Designing a nanobody against a DUF3572 protein

How does a binder grip a surface that is both greasy and charged? The site on this DUF3572 domain-containing protein from Hyphomicrobiaceae is mostly helical, with leucines, valines and alanine set among glutamates, a glutamine and an arginine. Covering the hydrophobic groups means displacing water from their polar neighbours too.

The target sequence: MKKLKLSHEEAEIIGIQALTFIASDPAQLERFAINTGVSAESLRQRAGTSEILLACLGELLRNEPDLLMFCANSDIPPESIQIAEAVLVGTIRDAE

The starting binder, a 123-residue nanobody: QVQLVESGGGLAQAGGSLRLSCAASGRTSDVSVYAWFRQPPGKEREFVAAGNWNTEITYYADSVKGRFTISRDNAKNTVYLQMNSLKPEDTAVYYCAAGSSWSLIRSSEYDYWGQGTQVTVSS

Predicted starting complex, target first:
């Protein structure tokens, strides 16, 4: 069994890359806003927070064509996106 | 479209082992991820372990890492959870889940759920 391990920092970097990818395409940004309820203004104001990074990763993970396009453009395996989400969820719990 | 049936739950002593099974039937071609979740008495359902349906990638909650092993038998469309070094804190109803989303640990992203099987660990 292969196990991918990502540090919190590596997961954050992947999350920021996902945010950038979504924000760079107006059609994709519109779908993100509809699906998550996060406005473009809120996204700009809260960029870099774990909650926003998780929203971006979750959106890609729910939309396989977007996920695969992101992974191809960033040279990141789709499995690493799965692990990045999991790491960032743990970080939110720790910040309690 | 996908039906999941858990088995293998029951009573165990602290330090003991149990193996849970989850038989999947129906149209499994749309499944991307599989998982076990559990609901301890009086608590919210929580993530235990997950795997990518098409690769060997697995992920575990910190509380079970090193003690539990998730696996899948491709020929039988069956998911397993081997639980070793059981603790009273592992007492819960265990649920098998499968999803078309690639999200591993968020229960809201799983489309198909089994009925649950009770695991009770006595001290």
């Amino acid at each position: 069994m292969k196990k991918l391990k990502l540090s919190h920092e590596e997961a954050e970097i992947i999350g920021i890359q996902a945010l950038t990818f979504i924000a760079s395409d107006p059609a994709q940004l519109e779908r993100f806003a509809i699906n998550t309820g996060v406005s473009a203004e809120s996204l700009r104001q809260r960029a870099g927070t774990s909650e926003i990074l998780l929203a971006c990763l979750g959106e890609l993970l729910r939309n396989e064509p977007d996920l695969l396009m992101f992974c191809a453009n960033s040279d990141i395996p789709p499995e690493s996106i799965q692990i990045a989400e999991a790491v960032l969820v743990g970080t939110i719990r720790d910040a309690e | 479209q996908v039906q999941l049936v858990e088995s293998g739950g029951g009573l165990a002593q602290a330090g003991g082992s149990l193996r849970l099974s989850c038989a999947a039937s129906g149209r499994t071609s749309d499944v991307s991820v599989y998982a076990w979740f559990r609901q301890p008495p009086g608590k919210e359902r929580e993530f235990v372990a997950a795997g990518n349906w098409n690769t060997e990638i697995t992920y575990y909650a910190d509380s079970v890492k090193g003690r539990f092993t998730i696996s899948r038998d491709n020929a039988k469309n069956t998911v397993y959870l081997q639980m070793n070094s059981l603790k009273p804190e592992d007492t819960a109803v265990y649920y098998c889940a499968a999803g078309s989303s690639w999200s591993l640990i968020r229960s809201s992203e799983y489309d198909y759920w089994g009925q649950g099987t009770q695991v009770t660990v006595s001290s």

Numbering runs sequentially along each chain, not by an antibody scheme. All structures and outcomes are computed, with effects derived by comparing predicted interfaces rather than by measurement. Each variant mutates the current lead, initially the starting binder.

Problem: Trp102 to Ser, Ile105 to Ser and Glu109 to Leu all alter the binder's CDR3 loop. Trp102 lies against target Leu61, Leu67, Pro78 and Gln82, Ile105 covers target Ala86 and Val89, and Glu109 forms a salt bridge with target Arg62. Is predicted binding tighter or looser?

Solution: Far looser, with no reliable pose. Losing hydrophobic bulk and a charge pair could explain it, but no single mutation can be blamed.

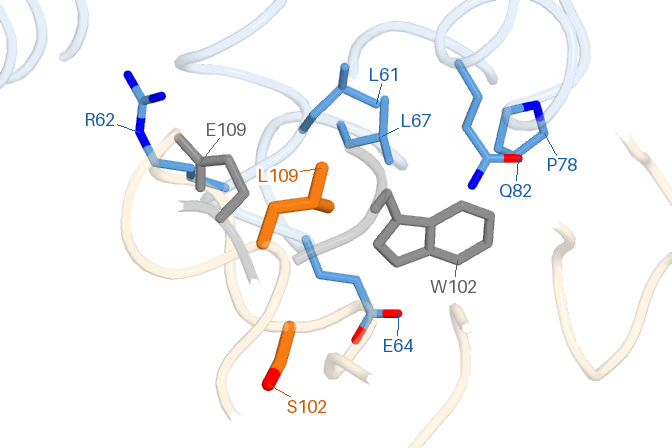
Trp102 to Ser and Glu109 to Leu overlaid on the lead's pose near target Leu61, Arg62 and Gln82, with old side chains gray, new ones orange and target residues blue. Only one of the repeated predictions is pictured each time, with dashes for its possible hydrogen bonds; the text counts only contacts that most of the models share.

Problem: Glu56, in CDR2, has no steady target contact. Does Glu56 to Gly lose predicted affinity?

Solution: Yes, a great deal, and the pose becomes uncertain. The contacts don't explain this, though glycine may make the loop too flexible.

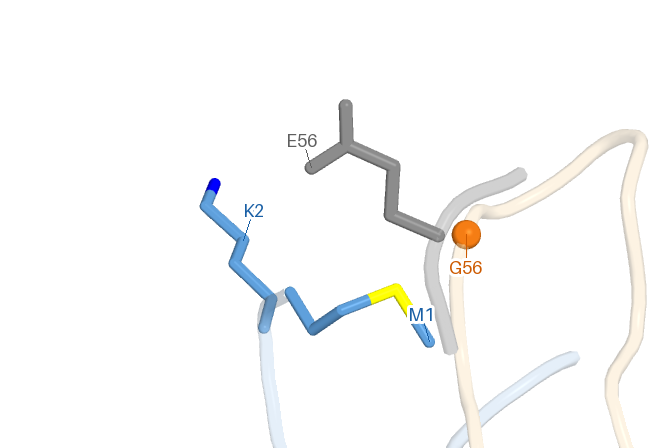
Glu56 to Gly overlaid on the lead's pose near target Met1 and Lys2.

Problem: Thr55, in CDR2, only grazes target Glu79. Does Thr55 to Lys improve or worsen predicted binding?

Solution: It worsens it sharply here, leaving no dependable pose. Lysine beside a glutamate looks attractive, and the contacts offer no explanation.

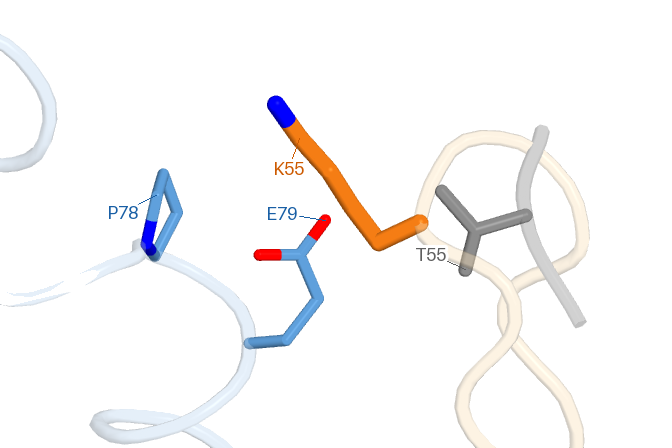
Thr55 to Lys overlaid on the lead's pose near target Pro78 and Glu79.

Problem: Thr58 brushes target Lys3, Trp102 sits against target Leu61 and Leu67, and Arg106 pairs with target Glu85. How does combining Thr58 to Val, Trp102 to Asp and Arg106 to Phe stack up in the prediction?

Solution: Far behind, without a settled pose. An acid among leucines and a lost salt bridge are both plausible causes.

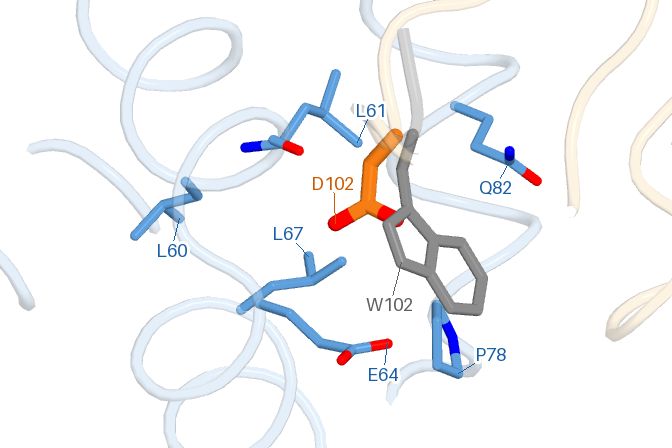
Trp102 to Asp overlaid on the lead's pose near target Leu61, Glu64 and Leu67.

Problem: Asn52 hydrogen-bonds to target Gln82, Ser101 to the backbone of target Leu61, and Arg106 pairs with target Glu85. Is modelled binding tighter or looser with Asn52 to Thr, Ser101 to Lys and Arg106 to Lys?

Solution: Looser, and the pose is unreliable. Position 106 keeps its charge, but hydrogen bonds may be lost, and Lys101 would bring a like charge near target Arg62.

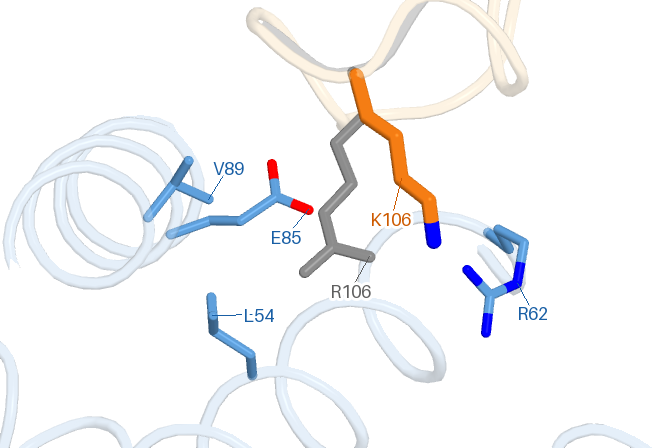
Arg106 to Lys overlaid on the lead's pose near target Glu85 and Val89.

Problem: Arg106 both lies against target Glu85 and pairs with its charge. Does Arg106 to Met alone lose predicted affinity?

Solution: Yes, heavily, and no clear pose emerges. Methionine is long but neutral, which suggests that arginine's charged, hydrogen-bonding tip matters here.

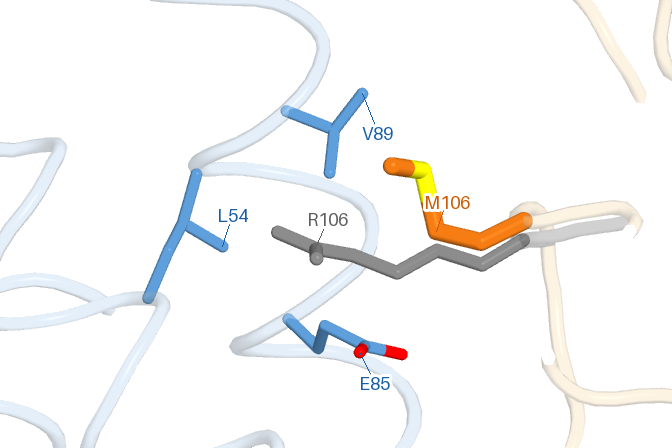
Arg106 to Met overlaid on the lead's pose near target Leu54, Glu85 and Val89.

Problem: Ile105 rests on target Ala86 and Val89. Does Ile105 to Val improve or worsen computed binding?

Solution: It improves it greatly, and this variant becomes the current lead. Val105 keeps both partners, while binder Arg106 now also reaches target Val89. Dropping one carbon may let the loop settle more snugly against the helix.

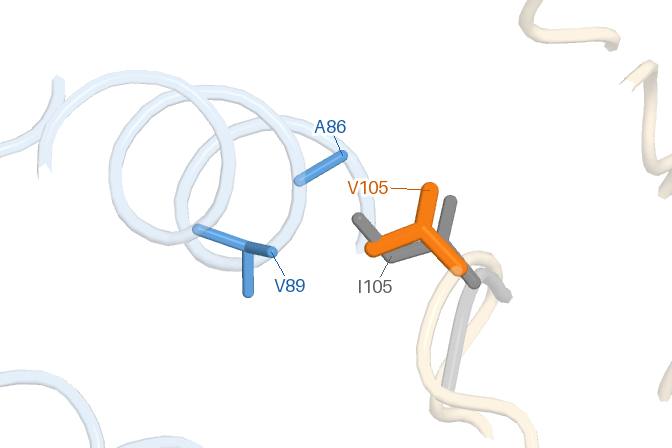
Ile105 to Val beside target Ala86 and Val89.

Problem: Glu56 still lacks a steady partner. How does Glu56 to Gly stack up against the Val105 lead in the prediction?

Solution: Far behind, with an uncertain pose. The repeat supports a role in loop shape, although contacts cannot confirm it.

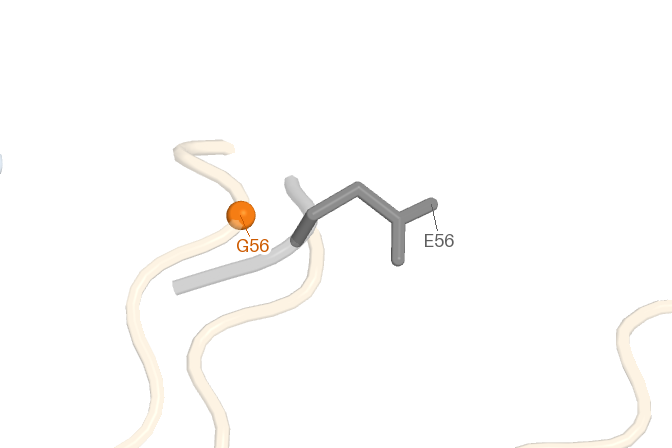
Glu56 to Gly overlaid on the lead's pose, with no target residue close enough to draw.

Problem: Ser32 in CDR1 and Asn54 in CDR2 have no steady partners, while Thr55 now rests on target Glu79. Do Ser32 to Arg, Asn54 to Asp and Thr55 to Lys make predicted binding tighter or looser?

Solution: Tighter, and all three enter the current lead. Arg32 forms a salt bridge with target Glu64, Lys55 lies along target Pro78 and Glu79, and Asp54 finds no partner. Binder Trp53 and Glu56 gain contact with target Met1, and Asn52 nestles against target Gln82. The new charge pair may help, but credit is shared. Lys55 fared badly alone in the starting binder, so its effect seems to depend on context.

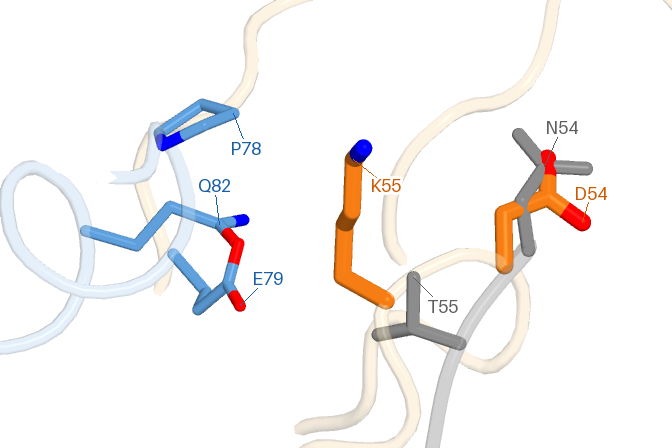
Thr55 to Lys and Asn54 to Asp near target Pro78, Glu79 and Gln82.

Problem: Arg32 pairs with target Glu64, Thr58 touches target Met1, and Ser101 meets target Leu61 and Arg62. Does combining Arg32 to Thr, Thr58 to Ser and Ser101 to Tyr lose predicted affinity?

Solution: Yes, a lot, with no trustworthy pose. Threonine cannot supply the salt bridge, and tyrosine may crowd a spot suited to serine.

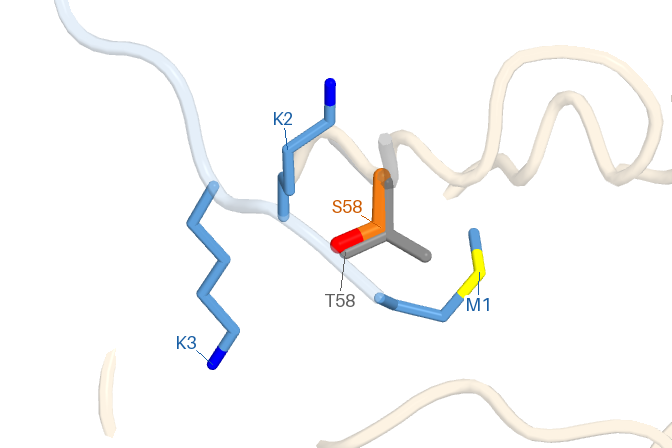
Thr58 to Ser near target Met1, Lys2 and Lys3.

Problem: Ser107, in CDR3, makes no steady contact. Does Ser107 to Lys improve or worsen modelled binding?

Solution: Neither; it looks neutral and is not kept. Lysine also finds no steady partner, so its charge probably stays in solvent.

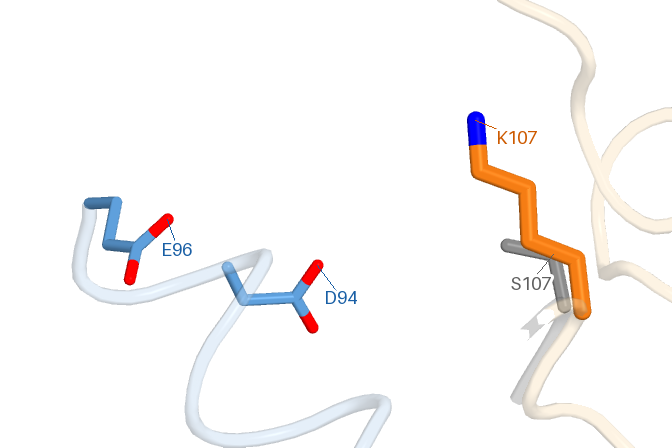
Ser107 to Lys near target Asp94 and Glu96.

Problem: Trp102 touches target Leu61, Glu64, Leu67, Pro78 and Gln82. How does Trp102 to Ser alone stack up in the prediction?

Solution: Behind the current lead. Serine retains contact and backbone hydrogen bonds with target Leu61 and Gln82 but misses the rest. Binder Glu56 also loses target Met1, and Ile57 loses target Lys2. The backbone apparently places the loop, while the large ring fills out the interface.

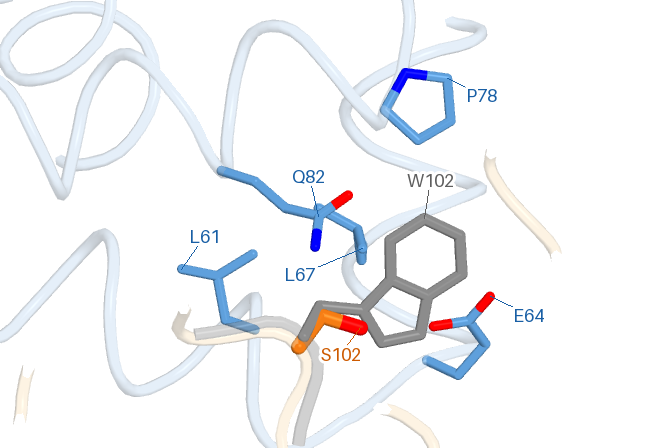
Trp102 to Ser near target Leu61, Leu67, Pro78 and Gln82.

Problem: Lys55 lies on target Pro78 and Glu79, Val105 covers target Ala86 and Val89, and Glu109 pairs with target Arg62. Is predicted binding tighter or looser with Lys55 to Pro, Val105 to Glu and Glu109 to Pro?

Solution: Much looser, with no convincing pose. Prolines may distort both loops, and glutamate is a poor match for a hydrophobic patch.

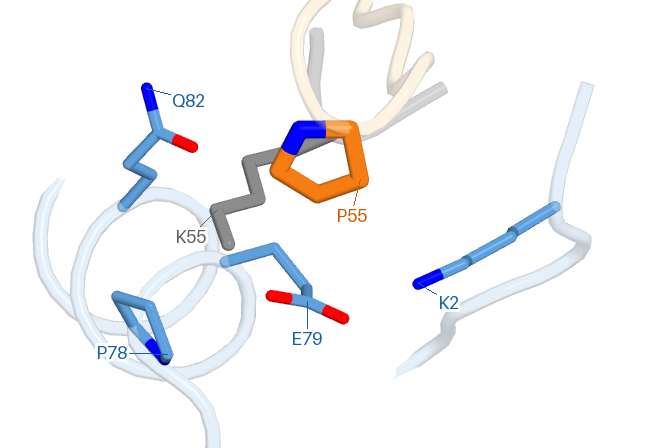
Lys55 to Pro overlaid on the lead's pose near target Pro78 and Glu79.

Problem: Glu56 now touches target Met1 and Lys2, sharing a backbone hydrogen bond with the latter. Does Glu56 to Pro lose predicted affinity?

Solution: Yes. Pro56 has no steady contact, binder Trp53 loses target Met1, and Asn52 and Ile57 stop resting on target Gln82, although Lys55 gains a salt bridge with target Glu79. Proline lacks an amide hydrogen and, like glycine, may upset the loop's shape.

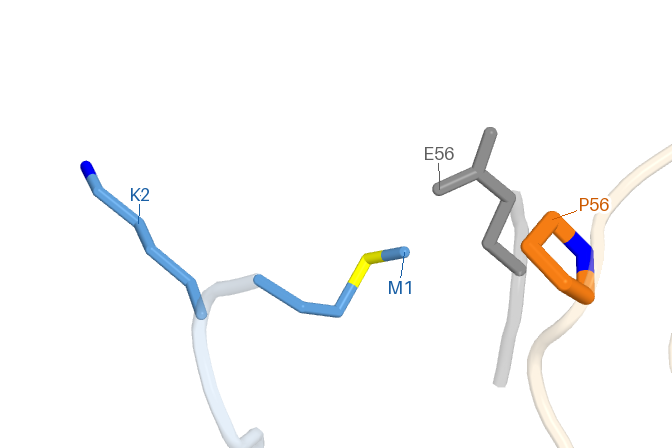
Glu56 to Pro near target Met1 and Lys2.

Problem: Tyr59, in CDR2, covers target Ile83 and Ala86. Does Tyr59 to Thr improve or worsen computed binding?

Solution: It worsens it greatly. Threonine only skims those residues, while binder Ile57 loses target Gln82 and Ser101 loses target Arg62. The patch seems to need the ring's reach and breadth.

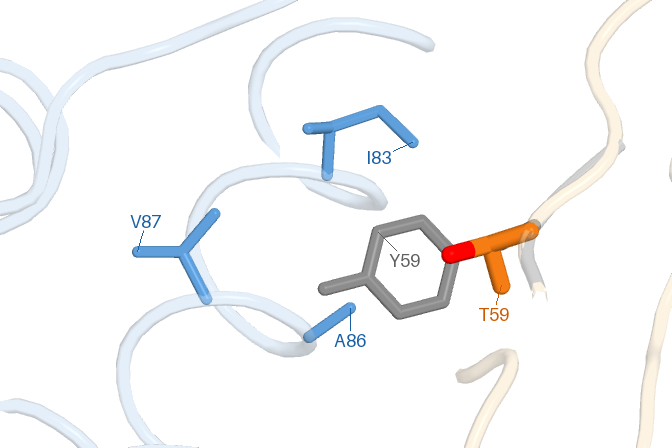
Tyr59 to Thr near target Ile83, Ala86 and Val87.

Problem: Asn52 and Leu104 both meet target Gln82, and Glu109 pairs with target Arg62. How does combining Asn52 to Ser, Leu104 to Gly and Glu109 to Asp stack up in the prediction?

Solution: Far behind, with the pose in doubt. All three side chains shrink, perhaps leaving their partners out of reach.

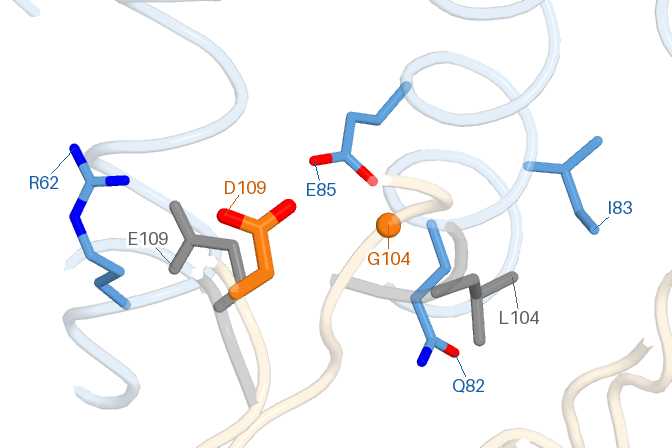
Leu104 to Gly and Glu109 to Asp overlaid on the lead's pose near target Arg62 and Gln82.

Problem: Ile57 touches target Lys2, Glu79, Gln82 and Ile83, Ser103 hydrogen-bonds to target Glu85, and Glu109 pairs with target Arg62. Do Ile57 to Leu, Ser103 to Thr and Glu109 to Asp make predicted binding tighter or looser?

Solution: Looser. Leu57 trades target Lys2 for Leu4, and Thr103 gives up its hydrogen bond to touch target Leu61. Asp109 keeps the salt bridge but sits near target Glu85, while binder Arg106 nears target Arg62 and Ser101 loses its hydrogen bond. Together, these conservative swaps seem to disturb the polar network.

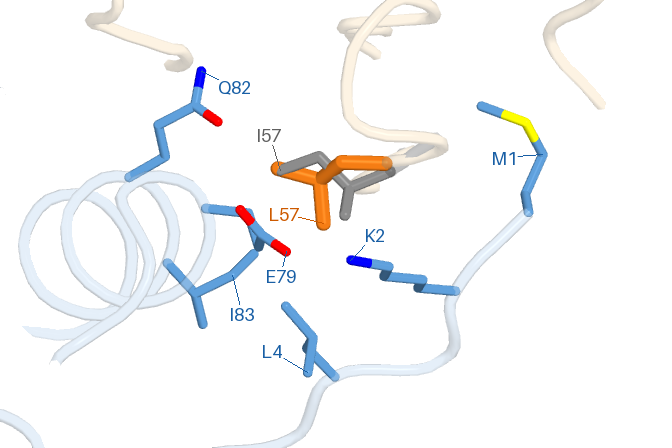
Ile57 to Leu near target Lys2, Leu4, Glu79, Gln82 and Ile83.

The best design carries Ser32 to Arg, Asn54 to Asp, Thr55 to Lys and Ile105 to Val. It has a confidently modelled interface and is predicted to bind far better than the start.

Its sequence: QVQLVESGGGLAQAGGSLRLSCAASGRTSDVRVYAWFRQPPGKEREFVAAGNWDKEITYYADSVKGRFTISRDNAKNTVYLQMNSLKPEDTAVYYCAAGSSWSLVRSSEYDYWGQGTQVTVSS

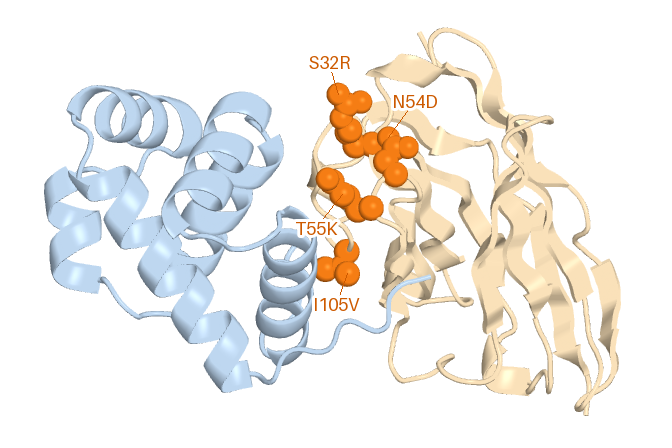
The final complex, with the target pale blue, the binder pale orange and mutated side chains as orange spheres.

The predictions favor hydrophobic side chains sized to each patch: a large ring at binder position 102 over target Leu61, Leu67 and Pro78, tyrosine at 59 over target Ile83 and Ala86, and compact valine at 105 against target Ala86 and Val89. They also favor arginine at 106 beside target Glu85, and Glu56 with its backbone bonded to target Lys2.

Support is less direct for binder Arg32 facing target Glu64, Glu109 facing target Arg62, small hydrogen-bonding serines at 101 and 103, and Asn52, Ile57 and Leu104 around target Gln82, since these change only in combinations. The predictions argue against shrinking the rings at 59 and 102, putting glycine or proline at 56 and, more tentatively, placing acids on the hydrophobic patches or like charges side by side.